Point mutations in a minibinder against a Fimbriimonas ginsengisoli protein

The target, an alkyl hydroperoxide reductase/thiol-specific antioxidant/Mal allergen protein from Fimbriimonas ginsengisoli, or possibly one domain of it: MTIDGRQIFIRDLRNQGAPFFLYFINDRDNLSSRASTEINRMVRGYGKSKAKWYAISNAPADRARSYVVEFKPPYQVLMDDHLSTIQAFGIQNAPAVVMIDREGKVAKIWKGFSGPMLKDLNRTVARVNGKRVRWYDFSRAPSVTTFGEPFIQSRPGAG

The starting design, a 67-residue minibinder: MSPEEVRELVQSNLDLAILAIGFALSNSKKERRSYRRQLFRELRKRGASDEEIDAYLAEFEKAYRKQ

Structure prediction before any mutation:
């Protein structure tokens, strides 16, 4: 799915009667890569669910494809290399997760990365999908909220 | 309200965010005008003045147009 298709796609998700998650990633950010490992395990663990996930990446197409090959994410990765979606939701640093409720409102934002952040995200994901909270060992995540690199537009020739 | 409060409204509402994104990404003058018009209409309903909305759009456009 291309960035142009994302706009129509976001509108369609609002009409499905379920909340959905936007996961903001920076592919040049080590903390975002570590967060992806934990978040992808969590998302896979709940399997098929009504509350869909989409990653929003500041990377150009070739690096976004490399992310997909490396992490095999359980969600689609959408490009935002001009930062329009990132800016529209007010996201400054990777990683971040935004939950959009059935009415199209931002219901919750998880900024940065930590074990407590993952625990709270996990409870919310279980609840919105109507599933029992699954246990995960988040001890490898930072104990306090840690922020990755700020989002910046990809430079010409950098990717 | 202030341009910062306009920004917060857009950041908290998918419908407003979609209009701002559409404005920024449109390749057509017709589509861009349509998104701008719709965004003004929705923000006016929420109490924003035309000046505040113009300030928000100017800041938004500068940020994504910078290289």
């Amino acid at each position: 799915m291309t960035i142009d298709g994302r706009q129509i796609f976001i509108r369609d998700l609002r009409n499905q009667g379920a909340p959905f998650f936007l996961y903001f990633i920076n592919d040049r950010d080590n903390l975002s890569s570590r967060a992806s490992t934990e978040i992808n395990r969590m998302v896979r663990g709940y399997g098929k669910s009504k509350a869909k996930w989409y990653a929003i990446s500041n990377a150009p197409a070739d690096r976004a494809r490399s992310y997909v090959v490396e992490f095999k994410p359980p969600y689609q990765v959408l490009m935002d290399d001009h930062l329009s979606t990132i800016q529209a939701f007010g996201i400054q640093n990777a990683p971040a997760v935004v939950m959009i409720d059935r009415e199209g409102k931002v219901a919750k934002i998880w900024k940065g990365f930590s074990g407590p952040m993952l625990k709270d995200l996990n409870r919310t994901v279980a609840r919105v999908n109507g599933k029992r909270v699954r246990w995960y060992d988040f001890s490898r995540a930072p104990s306090v909220t840690t922020f990755g690199e700020p989002f910046i537009q990809s430079r010409p020739g950098a990717g | 309200m202030s341009p910062e409060e306009v920004r917060e409204l857009v950041q908290s509402n998918l419908d407003l965010a979609i209009l701002a994104i559409g404005f920024a990404l449109s390749n057509s003058k017709k589509e861009r005008r349509s998104y701008r018009r719709q965004l003004f209409r929705e923000l006016r309903k929420r109490g924003a003045s035309d000046e505040e909305i113009d300030a928000y759009l100017a800041e938004f456009e500068k940020a994504y147009r910078k290289q």

The site on the target comprised helical residues Ile10, Arg11, Arg14, Ser84, Thr85, Gln87, Ala88 and Phe89, strand residues Phe20 and Ile100, and loop residues Asp81 to Leu83, Gly90, Gly104 to Val106, Ile152 and Arg155. All structures and changes in binding described here were computed, and none was measured. Each trial put one mutation into the incumbent, meaning the best binder up to that point.

Trial 1, Leu14Phe in the binder's second helix, ranked better and became the incumbent. The starting design could not be placed reliably on the target. Phe14, by contrast, settled among the target's Ile10, Arg11, Arg14, Phe20, Phe89, Ile100 and Gly104, with a backbone hydrogen bond to Gly104. The large ring probably anchored the binder in a pocket formed by hydrophobic residues and the aliphatic stems of the arginines.

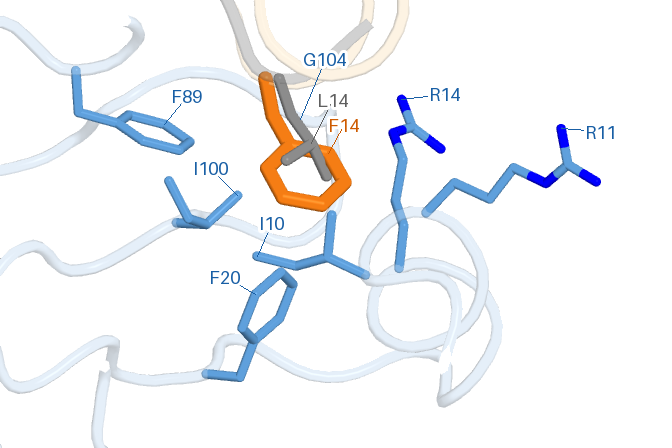
Leu14Phe among target Ile10, Arg11, Arg14, Phe20, Phe89, Ile100 and Gly104, with the old side chain gray, the new one orange and the target's residues blue. Each close-up shows one of several predicted models, with close polar atoms joined by dashes; the text counts only contacts that most of the models share.

In trial 2, Gln11Phe in the first helix was disfavored by the calculation. Gln11 had rested against the target's Phe89 and Gly90, and with a ring in its place the binding mode became uncertain. A neighboring aromatic residue was evidently not enough to make this a second pocket for phenylalanine.

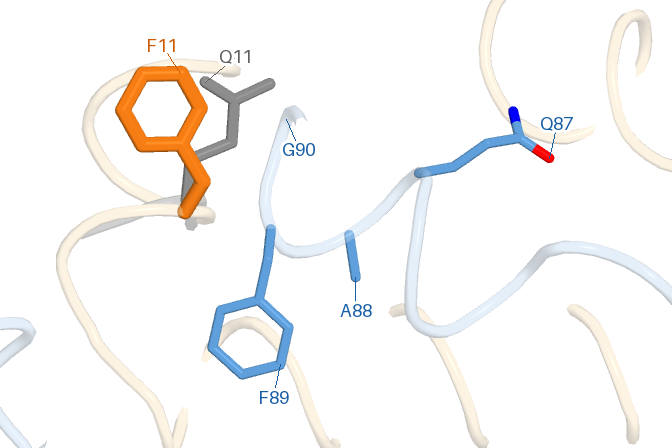
Gln11Phe beside target Gln87, Ala88, Phe89 and Gly90.

Trial 3 tested Ile21Tyr in the second helix, and predicted binding was greatly reduced. Ile21 had fitted against the target's Ser84, Thr85 and Ala88, whereas the variant had no dependable placement. Tyrosine may have been too large to sit against this stretch of helix.

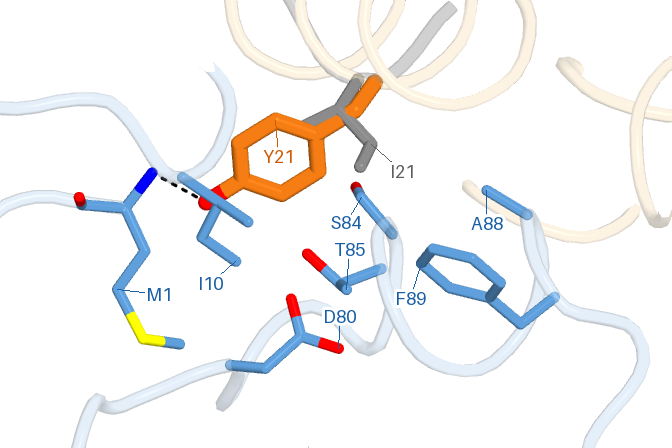
Ile21Tyr with nearby target residues including Ser84, Thr85 and Ala88.

Ile21Lys, in trial 4, ranked far worse. The isoleucine's fit with target Ser84, Thr85 and Ala88 again gave way to an uncertain complex. Lysine is longer and charged, so the two substitutions together suggested a need for a compact, nonpolar side chain.

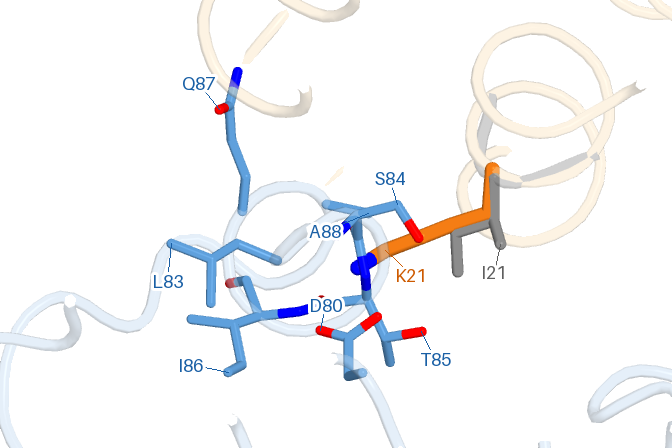
Ile21Lys laid onto the earlier design's pose, near target Ser84, Thr85 and Ala88.

With Ala17Val in the second helix, trial 5 left predicted binding essentially unchanged, and alanine stayed. Valine kept the contact with target Phe89 and added Ala88, while the binder's Ala63 gained a backbone hydrogen bond to target Gln87. There seemed to be room for a slightly larger residue, but the extra contacts brought no clear benefit.

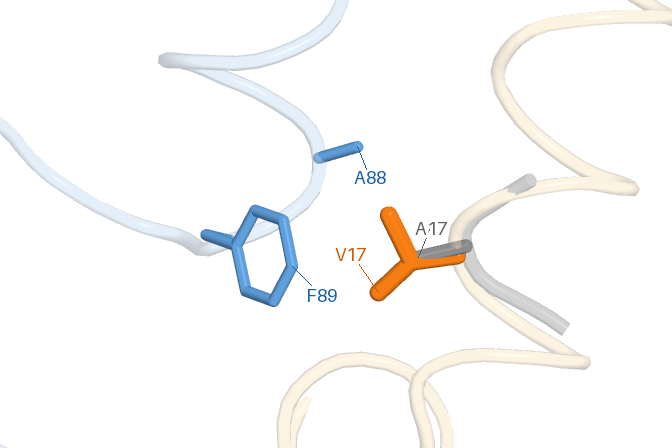
Ala17Val beside target Ala88 and Phe89.

Trial 6, Gln11Asp, was expected to reduce affinity sharply. Where glutamine had lain against target Phe89 and Gly90, aspartate left the binder without a well-defined position. Shielding a carboxylate from water is costly, which may have contributed. Considering the phenylalanine result too, this spot appeared to suit a flexible, neutral side chain.

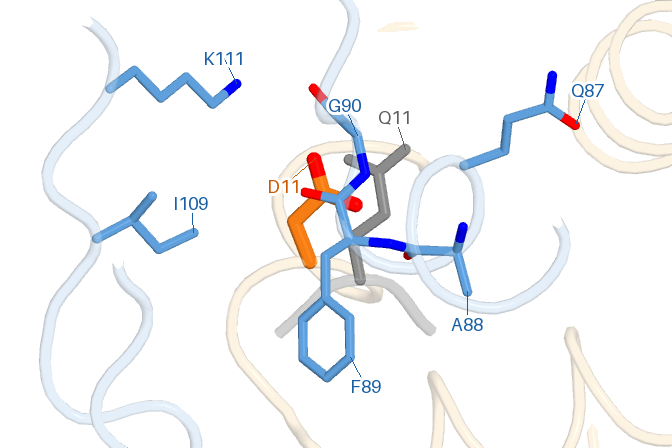
Gln11Asp near target residues including Phe89, Gly90 and Lys111.

In trial 7, Leu25Lys in the second helix ranked far better and was carried forward. Leucine had leaned on target Ser84, while lysine only grazed Ser84 and Met1. Elsewhere, the binder's Gln67 picked up a contact with target His82. These changes hardly explained so large a gain, although a charged residue may suit a polar edge of the interface better than leucine does.

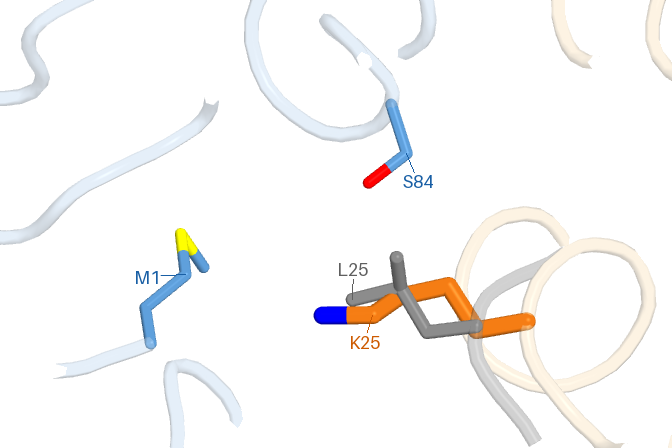
Leu25Lys near target Met1 and Ser84.

The calculation strongly disfavored Ile18Glu, the second-helix mutation of trial 8. Glutamate kept isoleucine's contacts with target Ile10 and Arg11 and even formed a salt bridge with Arg11, while the binder's Asp15 lost its packing against target Arg14. The ion pair probably did not repay the cost of putting a charge beside hydrophobic Ile10.

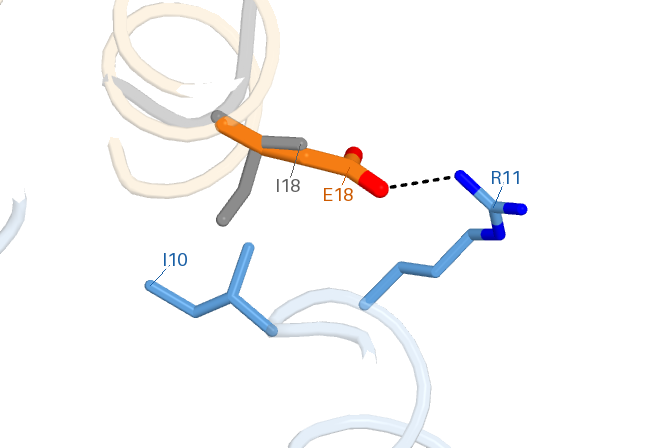
Ile18Glu against target Ile10 and Arg11.

Trial 9 introduced Phe60Leu in the fourth helix, and predicted binding fell steeply. Phe60 had covered target Gln87 and Ala88 and made a backbone hydrogen bond to Gln87. Leucine held no lasting contact with the target, which suggested that the ring's size and reach mattered beyond its hydrophobicity.

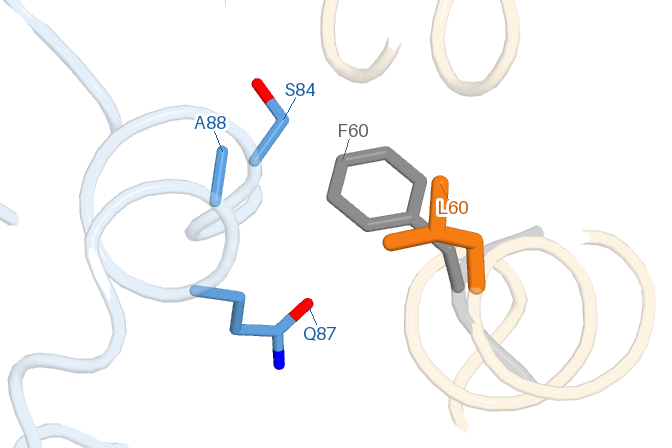
Phe60Leu near target Ser84, Gln87 and Ala88.

Phe14His ranked far worse in trial 10. Phenylalanine had filled the pocket around target Phe20, Phe89 and Ile100, but the histidine variant could not be positioned with any certainty. Although aromatic, histidine is smaller and more polar, and it probably matched this largely nonpolar lining poorly.

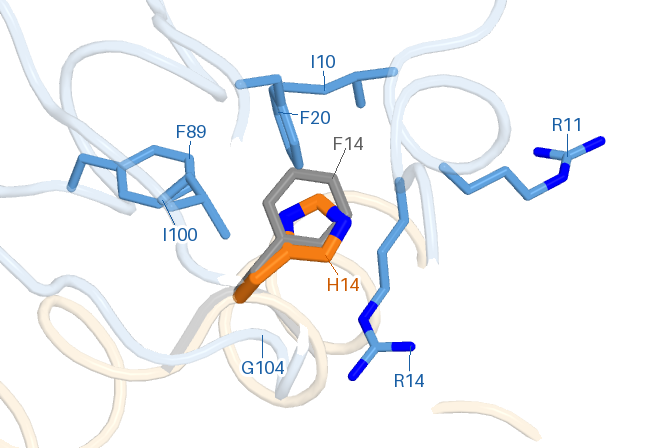
Phe14His laid onto the earlier design's pose, among target residues including Phe20, Phe89 and Ile100.

Trial 11, Ile18Met, was expected to enhance affinity and became the incumbent. Methionine retained target Ile10 and Arg11 and also reached Phe89, plausibly because its longer, flexible chain stayed nonpolar while extending farther. The binder's Lys25 now touched target Asp81, and its Tyr64 gained a hydrogen bond to Asp81 and a backbone hydrogen bond to His82. Binder Asp15 lost its packing against target Arg14, as it had with glutamate, so that loss alone was unlikely to explain the earlier drop.

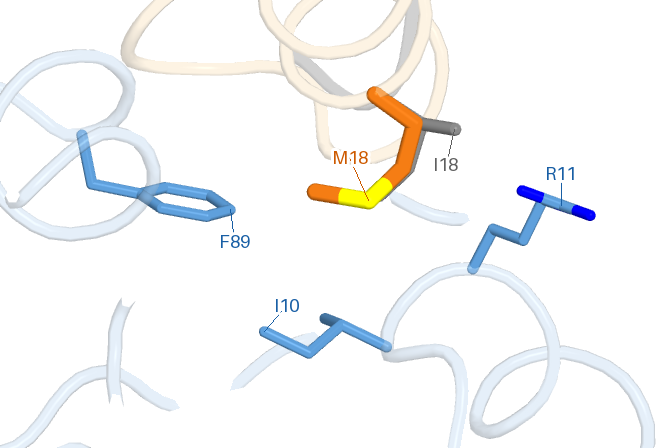
Ile18Met against target Ile10, Arg11 and Phe89.

In trial 12, Gln67Asn at the binder's C-terminal tail ranked about the same and was not kept. The shorter amide lay against target His82 and Leu83 just as glutamine had. Binder Lys25 slipped away from target Asp81, apparently at little cost.

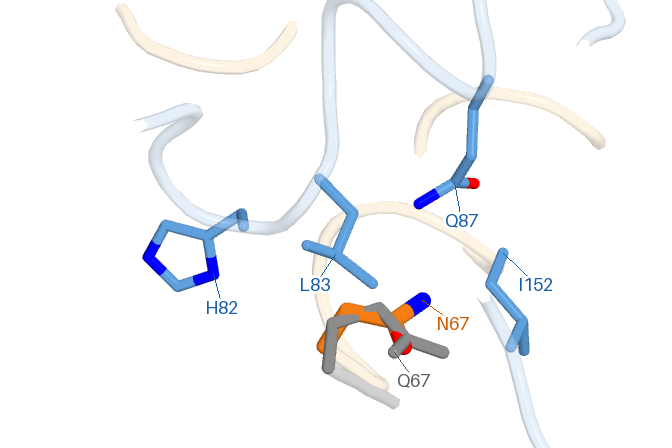
Gln67Asn near target His82, Leu83, Gln87 and Ile152.

Predicted binding was much reduced by Phe14Thr in trial 13. With phenylalanine gone from the pocket between target Ile10, Phe20, Phe89 and Ile100, no reliable arrangement emerged. Small, polar threonine presumably left much of that space empty.

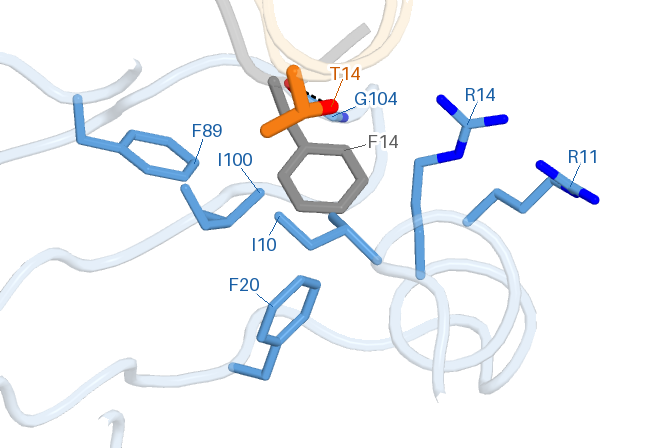
Phe14Thr among target residues including Ile10, Phe20, Phe89 and Ile100.

Trial 14 tried Ser12Gly in the first helix, with no appreciable change in predicted binding, so serine remained. Both residues made a hydrogen bond to target Val106 from main chain to main chain, an interaction that needs no side chain. The contact between binder Lys25 and target Asp81 again disappeared without an evident penalty.

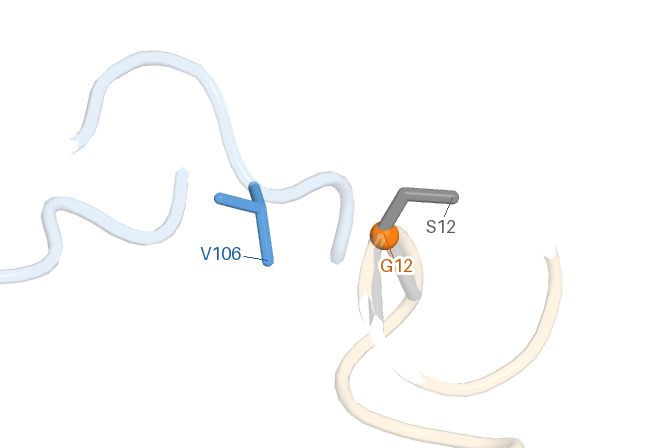
Ser12Gly beside target Val106.

Gln67Lys, in trial 15, was strongly disfavored by the calculation. Lysine preserved the contacts with target His82 and Leu83, but binder Tyr64 lost its hydrogen bonds to Asp81 and His82, and binder Lys25 left Asp81. Since the Lys25 contact had already seemed dispensable, the Tyr64 bonds were the likelier cause. A positive charge near target Arg155 may also have disturbed this end of the binder.

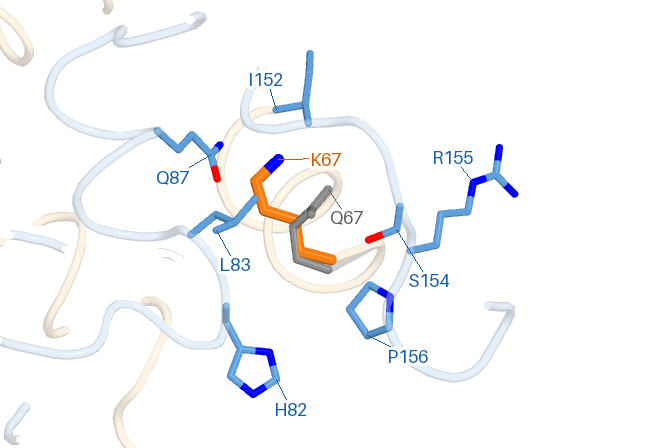
Gln67Lys near target residues including His82, Leu83 and Arg155.

For Glu59Lys in the fourth helix, trial 16 returned about the same ranking, and the incumbent stood. Glutamate had only brushed target Gln87, and lysine made no persistent contact. Binder Tyr64 exchanged its backbone hydrogen bond with target His82 for another hydrogen bond to the same residue. Position 59 seemed too peripheral for a charge reversal to matter.

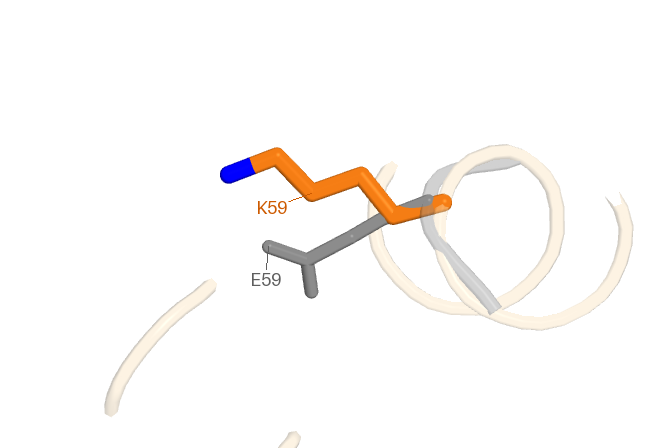
Glu59Lys, with no target residue close enough to be drawn.

Trial 17, Phe14Leu, restored the starting residue and ranked far worse. Leucine still touched target Arg14, Phe20, Ile100 and Gly104 and kept the backbone hydrogen bond, but it lost Ile10, Arg11 and Phe89. Binder Met18 also lost Phe89. The rest of the interface could now apparently hold the binder in place, yet leucine filled only part of the pocket.

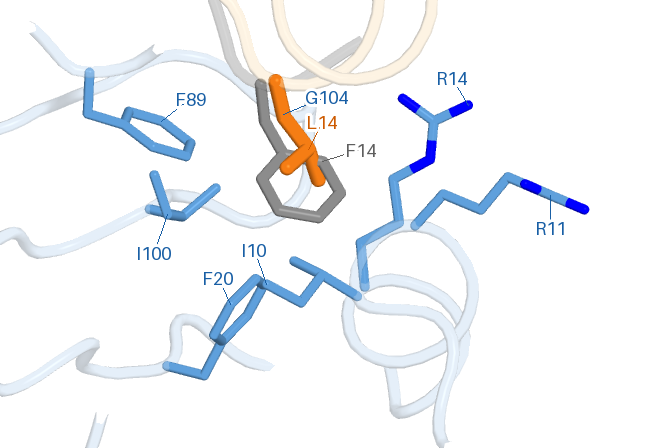
Phe14Leu among target Ile10, Arg11, Arg14, Phe20, Phe89, Ile100 and Gly104.

The best design overall carried Leu14Phe, Leu25Lys and Ile18Met. It ranked far better than the start and had a confidently predicted interface.

Its sequence: MSPEEVRELVQSNFDLAMLAIGFAKSNSKKERRSYRRQLFRELRKRGASDEEIDAYLAEFEKAYRKQ

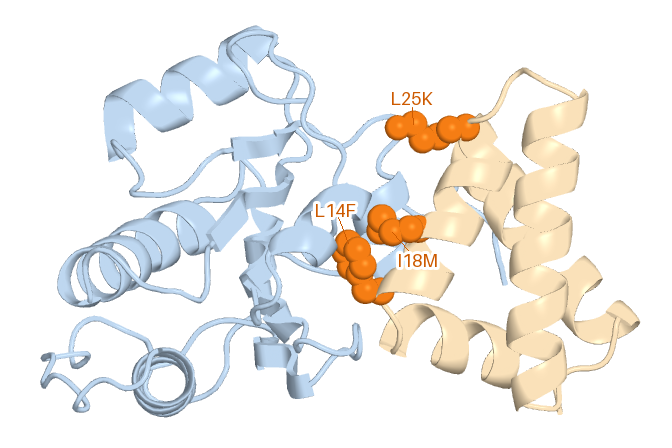
The whole final complex, with the target pale blue, the binder pale orange and the side chains that differ from the start shown as orange spheres.

For this target, the predictions favored a large, nonpolar ring at binder position 14, where phenylalanine outranked leucine, histidine and threonine. Around that anchor they favored flexible, hydrophobic methionine at 18, compact isoleucine at 21, neutral glutamine at 11 and a small residue at 17. Along the target's Asp81 to Ala88 stretch, they favored phenylalanine at binder position 60, lysine over leucine at 25 and a neutral amide at 67. Tyr64's hydrogen bonds looked worth preserving, though that residue was never mutated, and neither was Asp15, which formed a salt bridge with target Arg14 in the final model. Binder positions 12 and 59 tolerated the changes tried. The calculation argued against smaller residues at 14 or 60, aromatic rings at 11 or 21, acidic residues at 11 or 18, and lysine at 21 or 67.